User: A loop histidine, set among otherwise helical residues, marks this site on L-2-amino-thiazoline-4-carboxylic acid hydrolase from Eubacteriales.

The target is: MAIQNEPKIKDDKVTNCLRSAIEQRAEWFYLMNDEAAKLGHDWEEYCRPAIFRCGCFRGDEMLENFEDKSDLKELAEYFMNHPNAKVFEKEIIESTDDVLIQHFFHCPLVAGWQKMTDDEELIAKMCDVAMDGDRGMFSRIPGVDFILEGTVAEGKPYCRLILKKNKEEKSEE

The starting 73-residue minibinder is: MPRFKDREAAREFLYEAVDFFINEVFFLPDIDVDDFDDEELLEIVEGMAFEFGDPFGLTQEDFEEMRRLLREQ

Computed backbone of the complex, before any changes:
């Protein structure tokens, strides 16, 4: 399980600035949890709900920009037009009324953690815990489930993020 | 009342906002605010606000207004 996280975009000043800030978030996350572990605390236990709550705040703020908060095609356009599309090197894999599938080919959080440790099992765990931010954010979208099908932190070539209309949109079977 | 009366007001706001993120919030010593042009400053503010929260109360209309002002010739 070798993590490969080399970005294709390397010369864009805006992208590098935004990545630096996110990488610092990753460094703080690692260092605070490393110290918590020395004090005998299970940092995952408090990090997951805290990061989830933060994600909910960001999700609510994001959705104020949308007339229809559950329109997956409008969300796809928003995500791809945002500067963070270059930061994470996002690609839209599928965009329909019922599903949005994105691949992210670079993760600045992983890049930040790789500066702090060689422990790839720990990096994978920190990534999964940090994904509670996305779980929180996407929990604010009405009628939509979020599915994570692998990450670069797990050694995959990309992070695969799926937003999918749930039962409400598909009627009962 | 428009939030930004002209291009210079928008630029001054963006410069101060990016300076705030770089030098007050994150302490990114390898990043120099003076290296960015006006549209780059706007993109940084947009990305930072999305990722970390918007301390300035900027609306989508505010971003479109700044973008328009920065592109006027």
């Amino acid at each position: 399980m070798a993590i490969q996280n080399e970005p294709k975009i390397k010369d864009d000043k805006v992208t590098n600035c935004l990545r630096s800030a996110i990488e610092q978030r990753a460094e703080w996350f690692y260092l605070m949890n490393d110290e918590a572990a020395k004090l005998g605390h299970d940092w995952e236990e408090y990090c997951r709900p805290a990061i989830f709550r933060c994600g909910c705040f960001r999700g609510d703020e994001m959705l104020e920009n949308f007339e229809d908060k559950s329109d997956l095609k409008e969300l796809a356009e928003y995500f791809m037009n945002h500067p963070n599309a270059k930061v994470f090197e996002k690609e839209i894999i599928e965009s329909t009324d019922d599903v949005l599938i994105q691949h992210f080919f670079h993760c600045p959080l992983v890049a930040g953690w790789q500066k702090m440790t060689d422990d790839e099992e720990l990096i994978a765990k920190m990534c999964d815990v940090a994904m509670d931010g996305d779980r929180g954010m996407f929990s604010r979208i009405p009628g939509v489930d979020f599915i994570l099908e692998g990450t670069v932190a797990e050694g995959k070539p990309y992070c695969r993020l799926i937003l999918k209309k749930n039962k409400e949109e598909k009627s009962e079977e | 009342m428009p939030r930004f009366k002209d291009r210079e007001a928008a630029r001054e706001f963006l410069y101060e906002a990016v300076d705030f993120f770089i030098n007050e919030v994150f302490f990114l010593p390898d990043i120099d605010v003076d290296d960015f042009d006006d549209e780059e400053l706007l993109e940084i503010v947009e990305g930072m606000a999305f990722e970390f929260g918007d301390p300035f109360g900027l609306t989508q209309e505010d971003f479109e207004e700044m973008r328009r002002l920065l592109r006027e010739q």

How do they meet?

Reply: All structures and binding effects here are computed with a model, not measured. Binder F50 sits among that histidine, target H82, and target M62, Y78 and M137. Other greasy binder residues follow the target helix running from K13 to R25. Each round compares a mutated binder with the parent, the best design so far.

User: Binder D38, in helix 2, has no steady target contact. Is D38A predicted to gain affinity?

Reply: Yes, predicted affinity improves, and D38A joins the parent. Alanine makes no lasting contact either, so contacts don't explain the gain. It may stabilize the helix or ease repulsion in an acidic stretch.

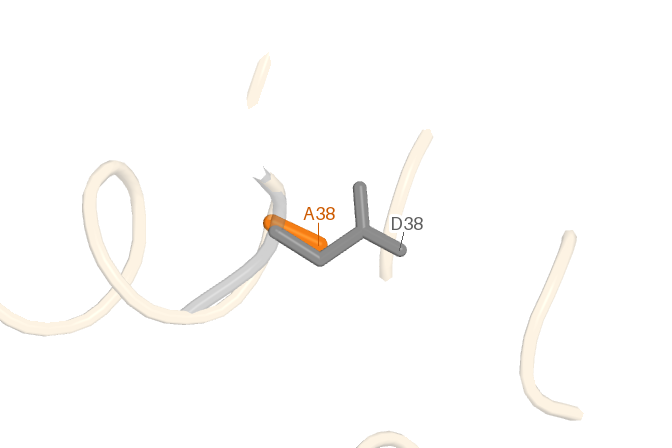
D38A, with the old side chain gray and the new orange; target residues, blue in close-ups, are too distant to appear. Dashes in these pictures mark polar contacts in a single prediction; some don't hold up in repeat predictions, and the text doesn't count them.

User: Binder F52, in helix 2, rests against target A21, I22 and R25. Which is modelled to bind more tightly, F52Y or the parent?

Reply: The parent. Tyrosine hydrogen-bonds to target R25 and the backbone of A21 and I22, but binder F26 stops nestling against target Q24, and binder E51 loses its backbone hydrogen bond with target R25. Accommodating the hydroxyl probably disturbs a snug fit.

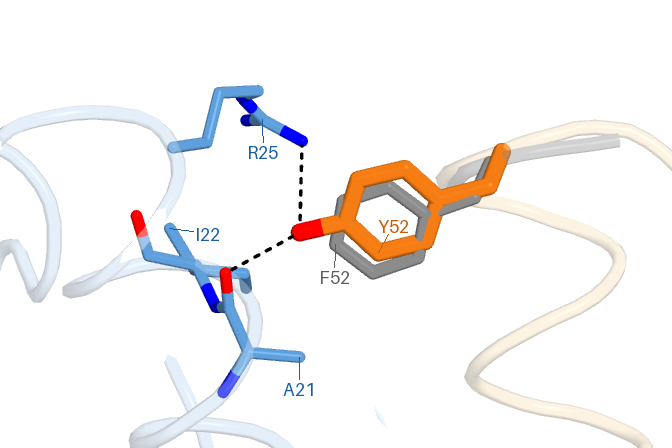
F52Y beside target A21, I22 and R25.

User: Binder G53, in a loop, grazes target R58 and E61. Does the prediction class G53A as stronger, weaker or unchanged?

Reply: Weaker. Alanine brushes only target R58, and binder F50 loses target M62. The turn may need a backbone shape that glycine adopts more easily.

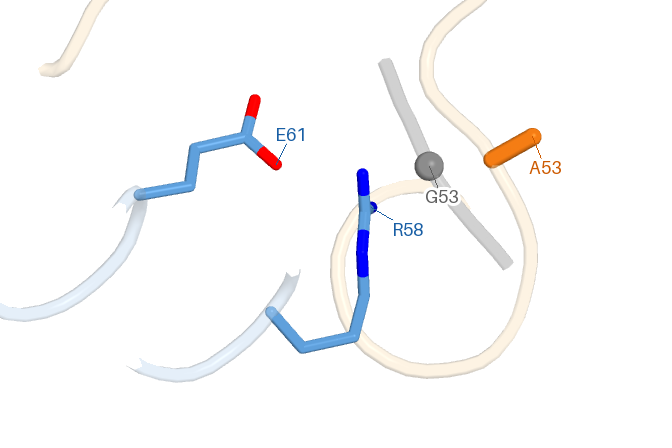
G53A beside target R58 and E61.

User: Binder E46, in helix 2, leans on target P83. Does E46F tend to improve or spoil predicted binding?

Reply: It seems to do neither, so the parent stays. The ring lies against target H82 as well as P83, but extra greasy surface apparently adds little here.

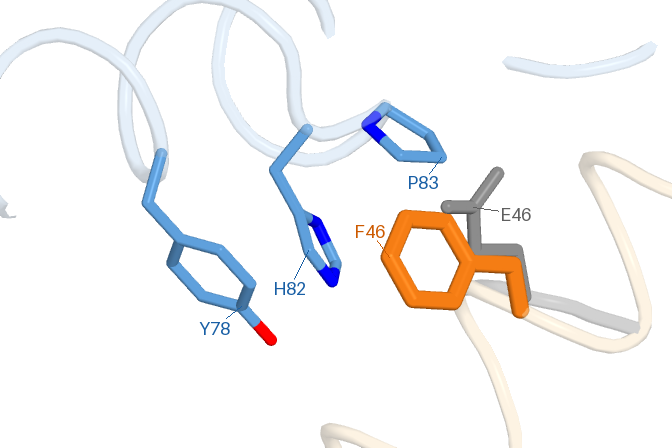
E46F with target Y78, H82 and P83.

User: Binder G47, in helix 2, lightly contacts target L18, H82, P83 and N84. Does G47P raise predicted affinity?

Reply: No, predicted affinity falls sharply. Proline presses against target L18, H82 and P83, and binder F50 gains target R58. However, binder L28 and M48 lose target A21, and binder E46 loses target P83. Proline lacks the backbone hydrogen a helix needs, and probably distorts this one.

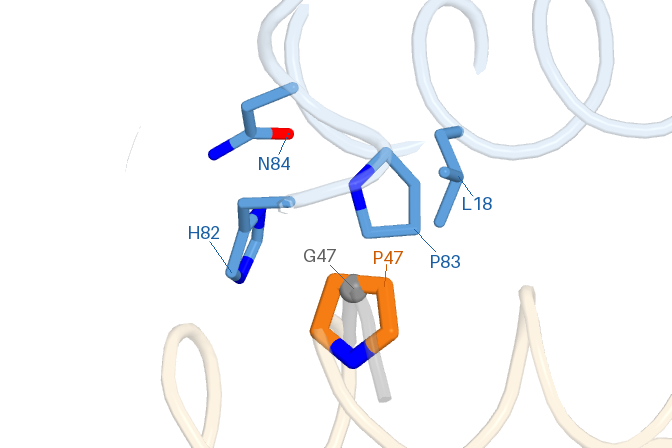
G47P among target L18, H82, P83 and N84.

User: Binder Q60, in helix 3, just reaches target N65. Which should bind more tightly in the model, Q60E or the parent?

Reply: Neither; they look equivalent, and Q60 stays. Glutamate still skims target N65. Binder E46 gains target H82, while binder F50 trades target M62 and M137 for F79 and N84, so such shifts need not be costly.

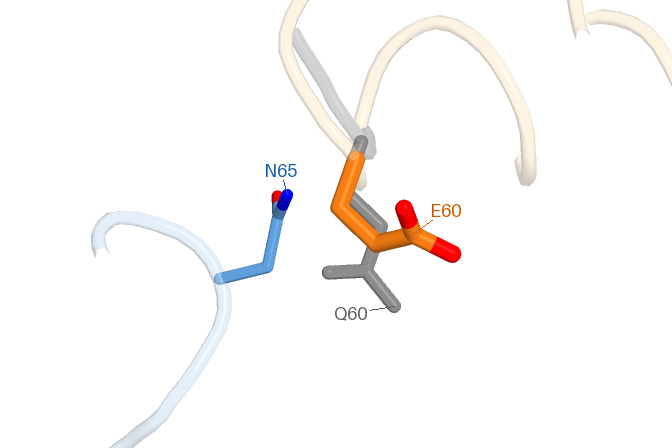
Q60E near target N65.

User: Binder loop residues K5 and D30, and A49 in helix 2, lack steady target contacts. Is the combination of K5D, D30E and A49T predicted to be stronger, weaker or unchanged?

Reply: Stronger, and all three are carried forward. Binder E30 grazes target S20, while D5 and T49 make no lasting contact. That explains little, and no single mutation can take the credit.

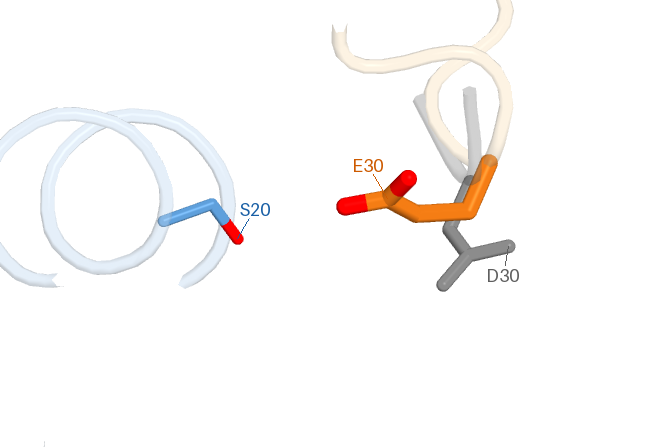
D30E near target S20.

User: Binder T59, in a loop, has no regular partner on the target. Would T59S help or harm modelled binding?

Reply: Apparently neither, so T59 remains. Serine brushes target N65, probably too lightly to matter.

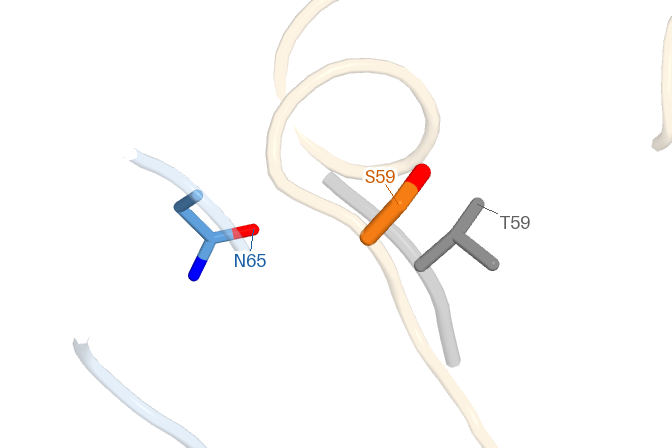
T59S near target N65.

User: Binder F26, in helix 1, lies against target A21 and Q24, with a backbone hydrogen bond to Q24. Binder E30 skims target S20, and binder F50, in helix 2, meets target M62, Y78, H82 and M137. Do F26Q, E30F and F50V together increase predicted affinity?

Reply: No, they greatly reduce predicted affinity. Binder Q26 only grazes target Q24, binder F30 has no steady partner, and binder V50 meets target H82 and N84. Nearby contacts rearrange, with binder L28 leaving target S20 and A21 for C17. Losing the interface rings is a plausible cause, though this round cannot separate the mutations.

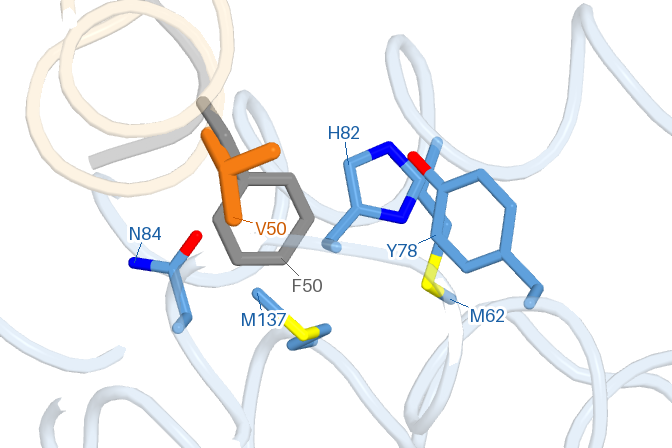
F50V with target M62, Y78, H82, N84 and M137.

User: Binder Q73 ends the chain without a steady target contact. Between Q73N and the parent, which has tighter predicted binding?

Reply: They look alike, and the parent is kept. Asparagine also finds no partner, as expected for a similar residue away from the interface.

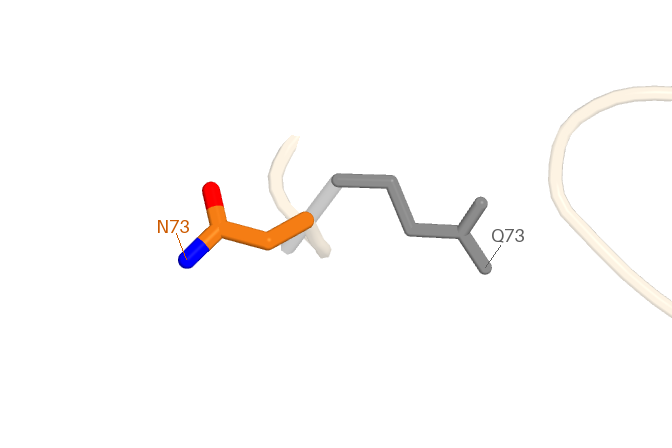
Q73N, with no target residue close enough to draw.

User: Binder F50 sits against target M62, Y78, H82 and M137. Is F50V alone computed to be stronger, weaker or unchanged?

Reply: Weaker. Valine keeps only target H82. This isolates the position: a short, branched side chain probably cannot reach across the methionine and aromatic pocket, and it also suits a helix less well.

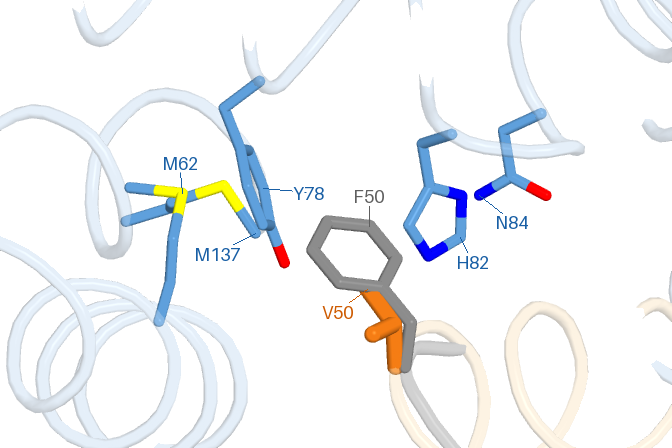
F50V amid target M62, Y78, H82, N84 and M137.

User: Binder F26 contacts target A21 and Q24, binder loop residue I31 meets target C17, and binder E46 meets target P83. Do F26L, I31V and E46Y together improve or spoil predicted binding?

Reply: They tend to spoil it. Binder L26 keeps target A21 and the backbone bond to Q24, but no longer rests against Q24. Binder V31 retains target C17, and binder Y46 covers target H82 and P83. Binder I22 loses target C17, and binder F50 loses target Y78. The smaller residues at 26 and 31 may loosen the fit, but the blame cannot be assigned.

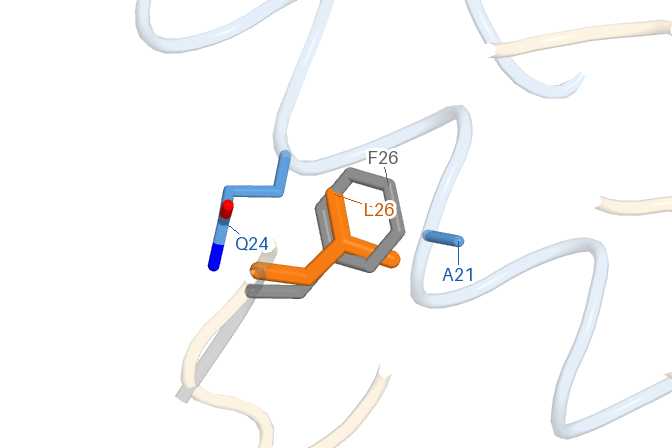
F26L beside target A21 and Q24.

User: In the current parent, binder Q60 rests on target N65. Does Q60A bring a predicted gain in affinity?

Reply: No, predicted affinity is essentially unchanged, and Q60 stays. Alanine also contacts target N65. Glutamine, glutamate and alanine fare alike, suggesting a tolerant position.

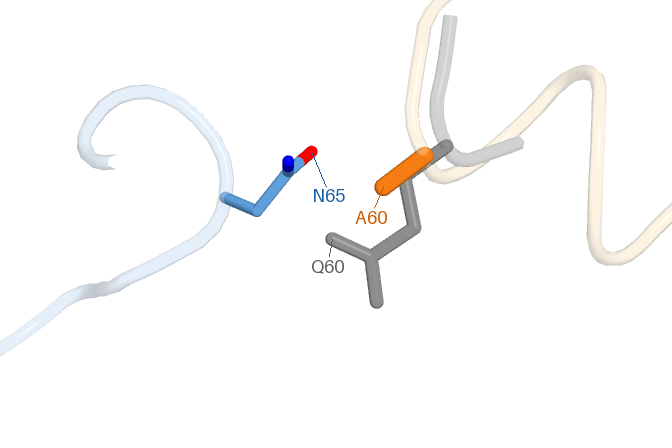
Q60A beside target N65.

User: Binder E30 lightly touches target S20. Which is expected to bind more tightly, E30R or the parent?

Reply: The parent is. Arginine finds no steady partner, and binder E51 loses its backbone bond with target R25. Binder F50 trades target M62 and M137 for N84, although a similar shift is harmless with Q60E. Reversing the charge may unsettle the loop, but direct contacts don't explain the loss.

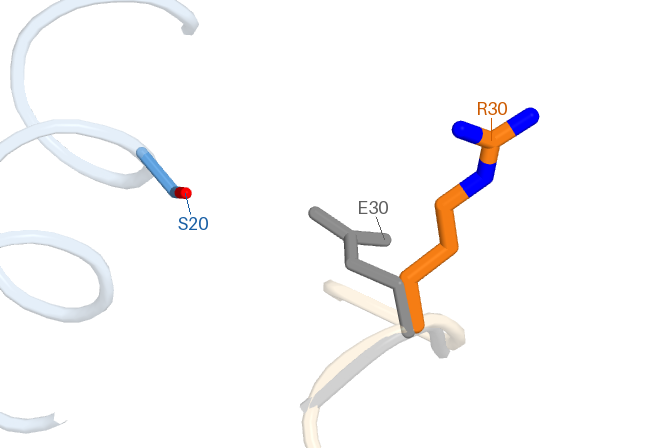
E30R near target S20.

User: In the binder's loop, I31 touches target C17, and F36 touches target K13, V14 and C17. Binder E40, in helix 2, meets target V14 and forms a salt bridge with K13. Where do predictions put I31W, F36Y and E40W together: stronger, weaker or unchanged?

Reply: Much weaker. Binder W31 contacts target N16 and C17 and hydrogen-bonds to S20. Binder Y36 bonds to the backbone of target K13 but loses C17, and binder W40 keeps only target V14. The salt bridge disappears, as does binder D35's backbone bond with target K13. Crowding and lost charge pairing are plausible causes, though no mutation is isolated.

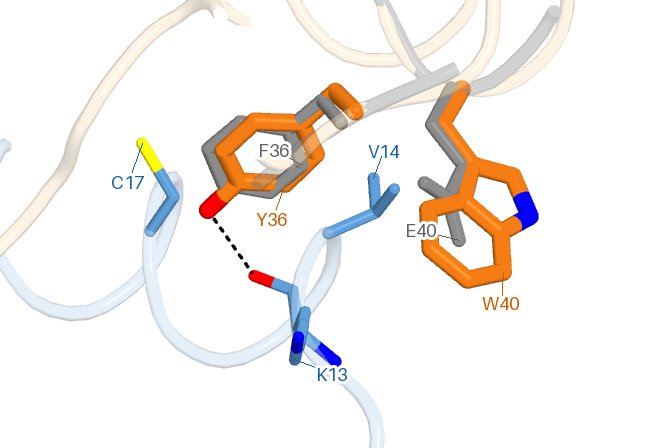
F36Y and E40W with target K13, V14 and C17.

User: Which design comes out best overall?

Reply: The one carrying K5D, D30E, D38A and A49T. It is predicted to bind better than the start, with a confidently modelled interface.

Its sequence is: MPRFDDREAAREFLYEAVDFFINEVFFLPEIDVDDFDAEELLEIVEGMTFEFGDPFGLTQEDFEEMRRLLREQ

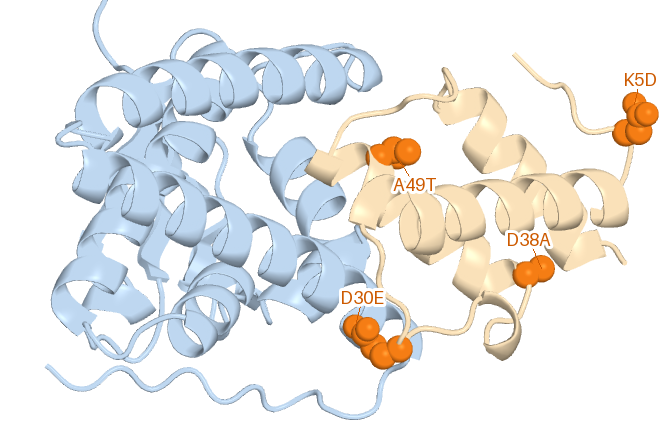
The final complex, with the target pale blue, the binder pale orange and side chains that differ from the start as orange spheres.

User: What does this target want from a binder?

Reply: The predictions favor a close hydrophobic fit with polar contacts at its edges. Binder position 50 prefers phenylalanine to valine against target M62, Y78, H82 and M137. Position 52 prefers a ring without a hydroxyl against target A21, I22 and R25.

The favored design also lays binder I22, F26, L28, I31, F36, I44 and M48 along the target helix, and pairs binder E40 and E51 with target K13 and R25, respectively. These positions are changed only in groups or not at all, so their individual needs are less certain.

The predictions argue against replacing binder G47 with proline, G53 with alanine or E30 with arginine, and against enlarging 31, 36 and 40 together. Single mutations at 46, 59, 60 and 73 make little difference. The predicted gains come from positions with little or no target contact, leaving the central interface intact.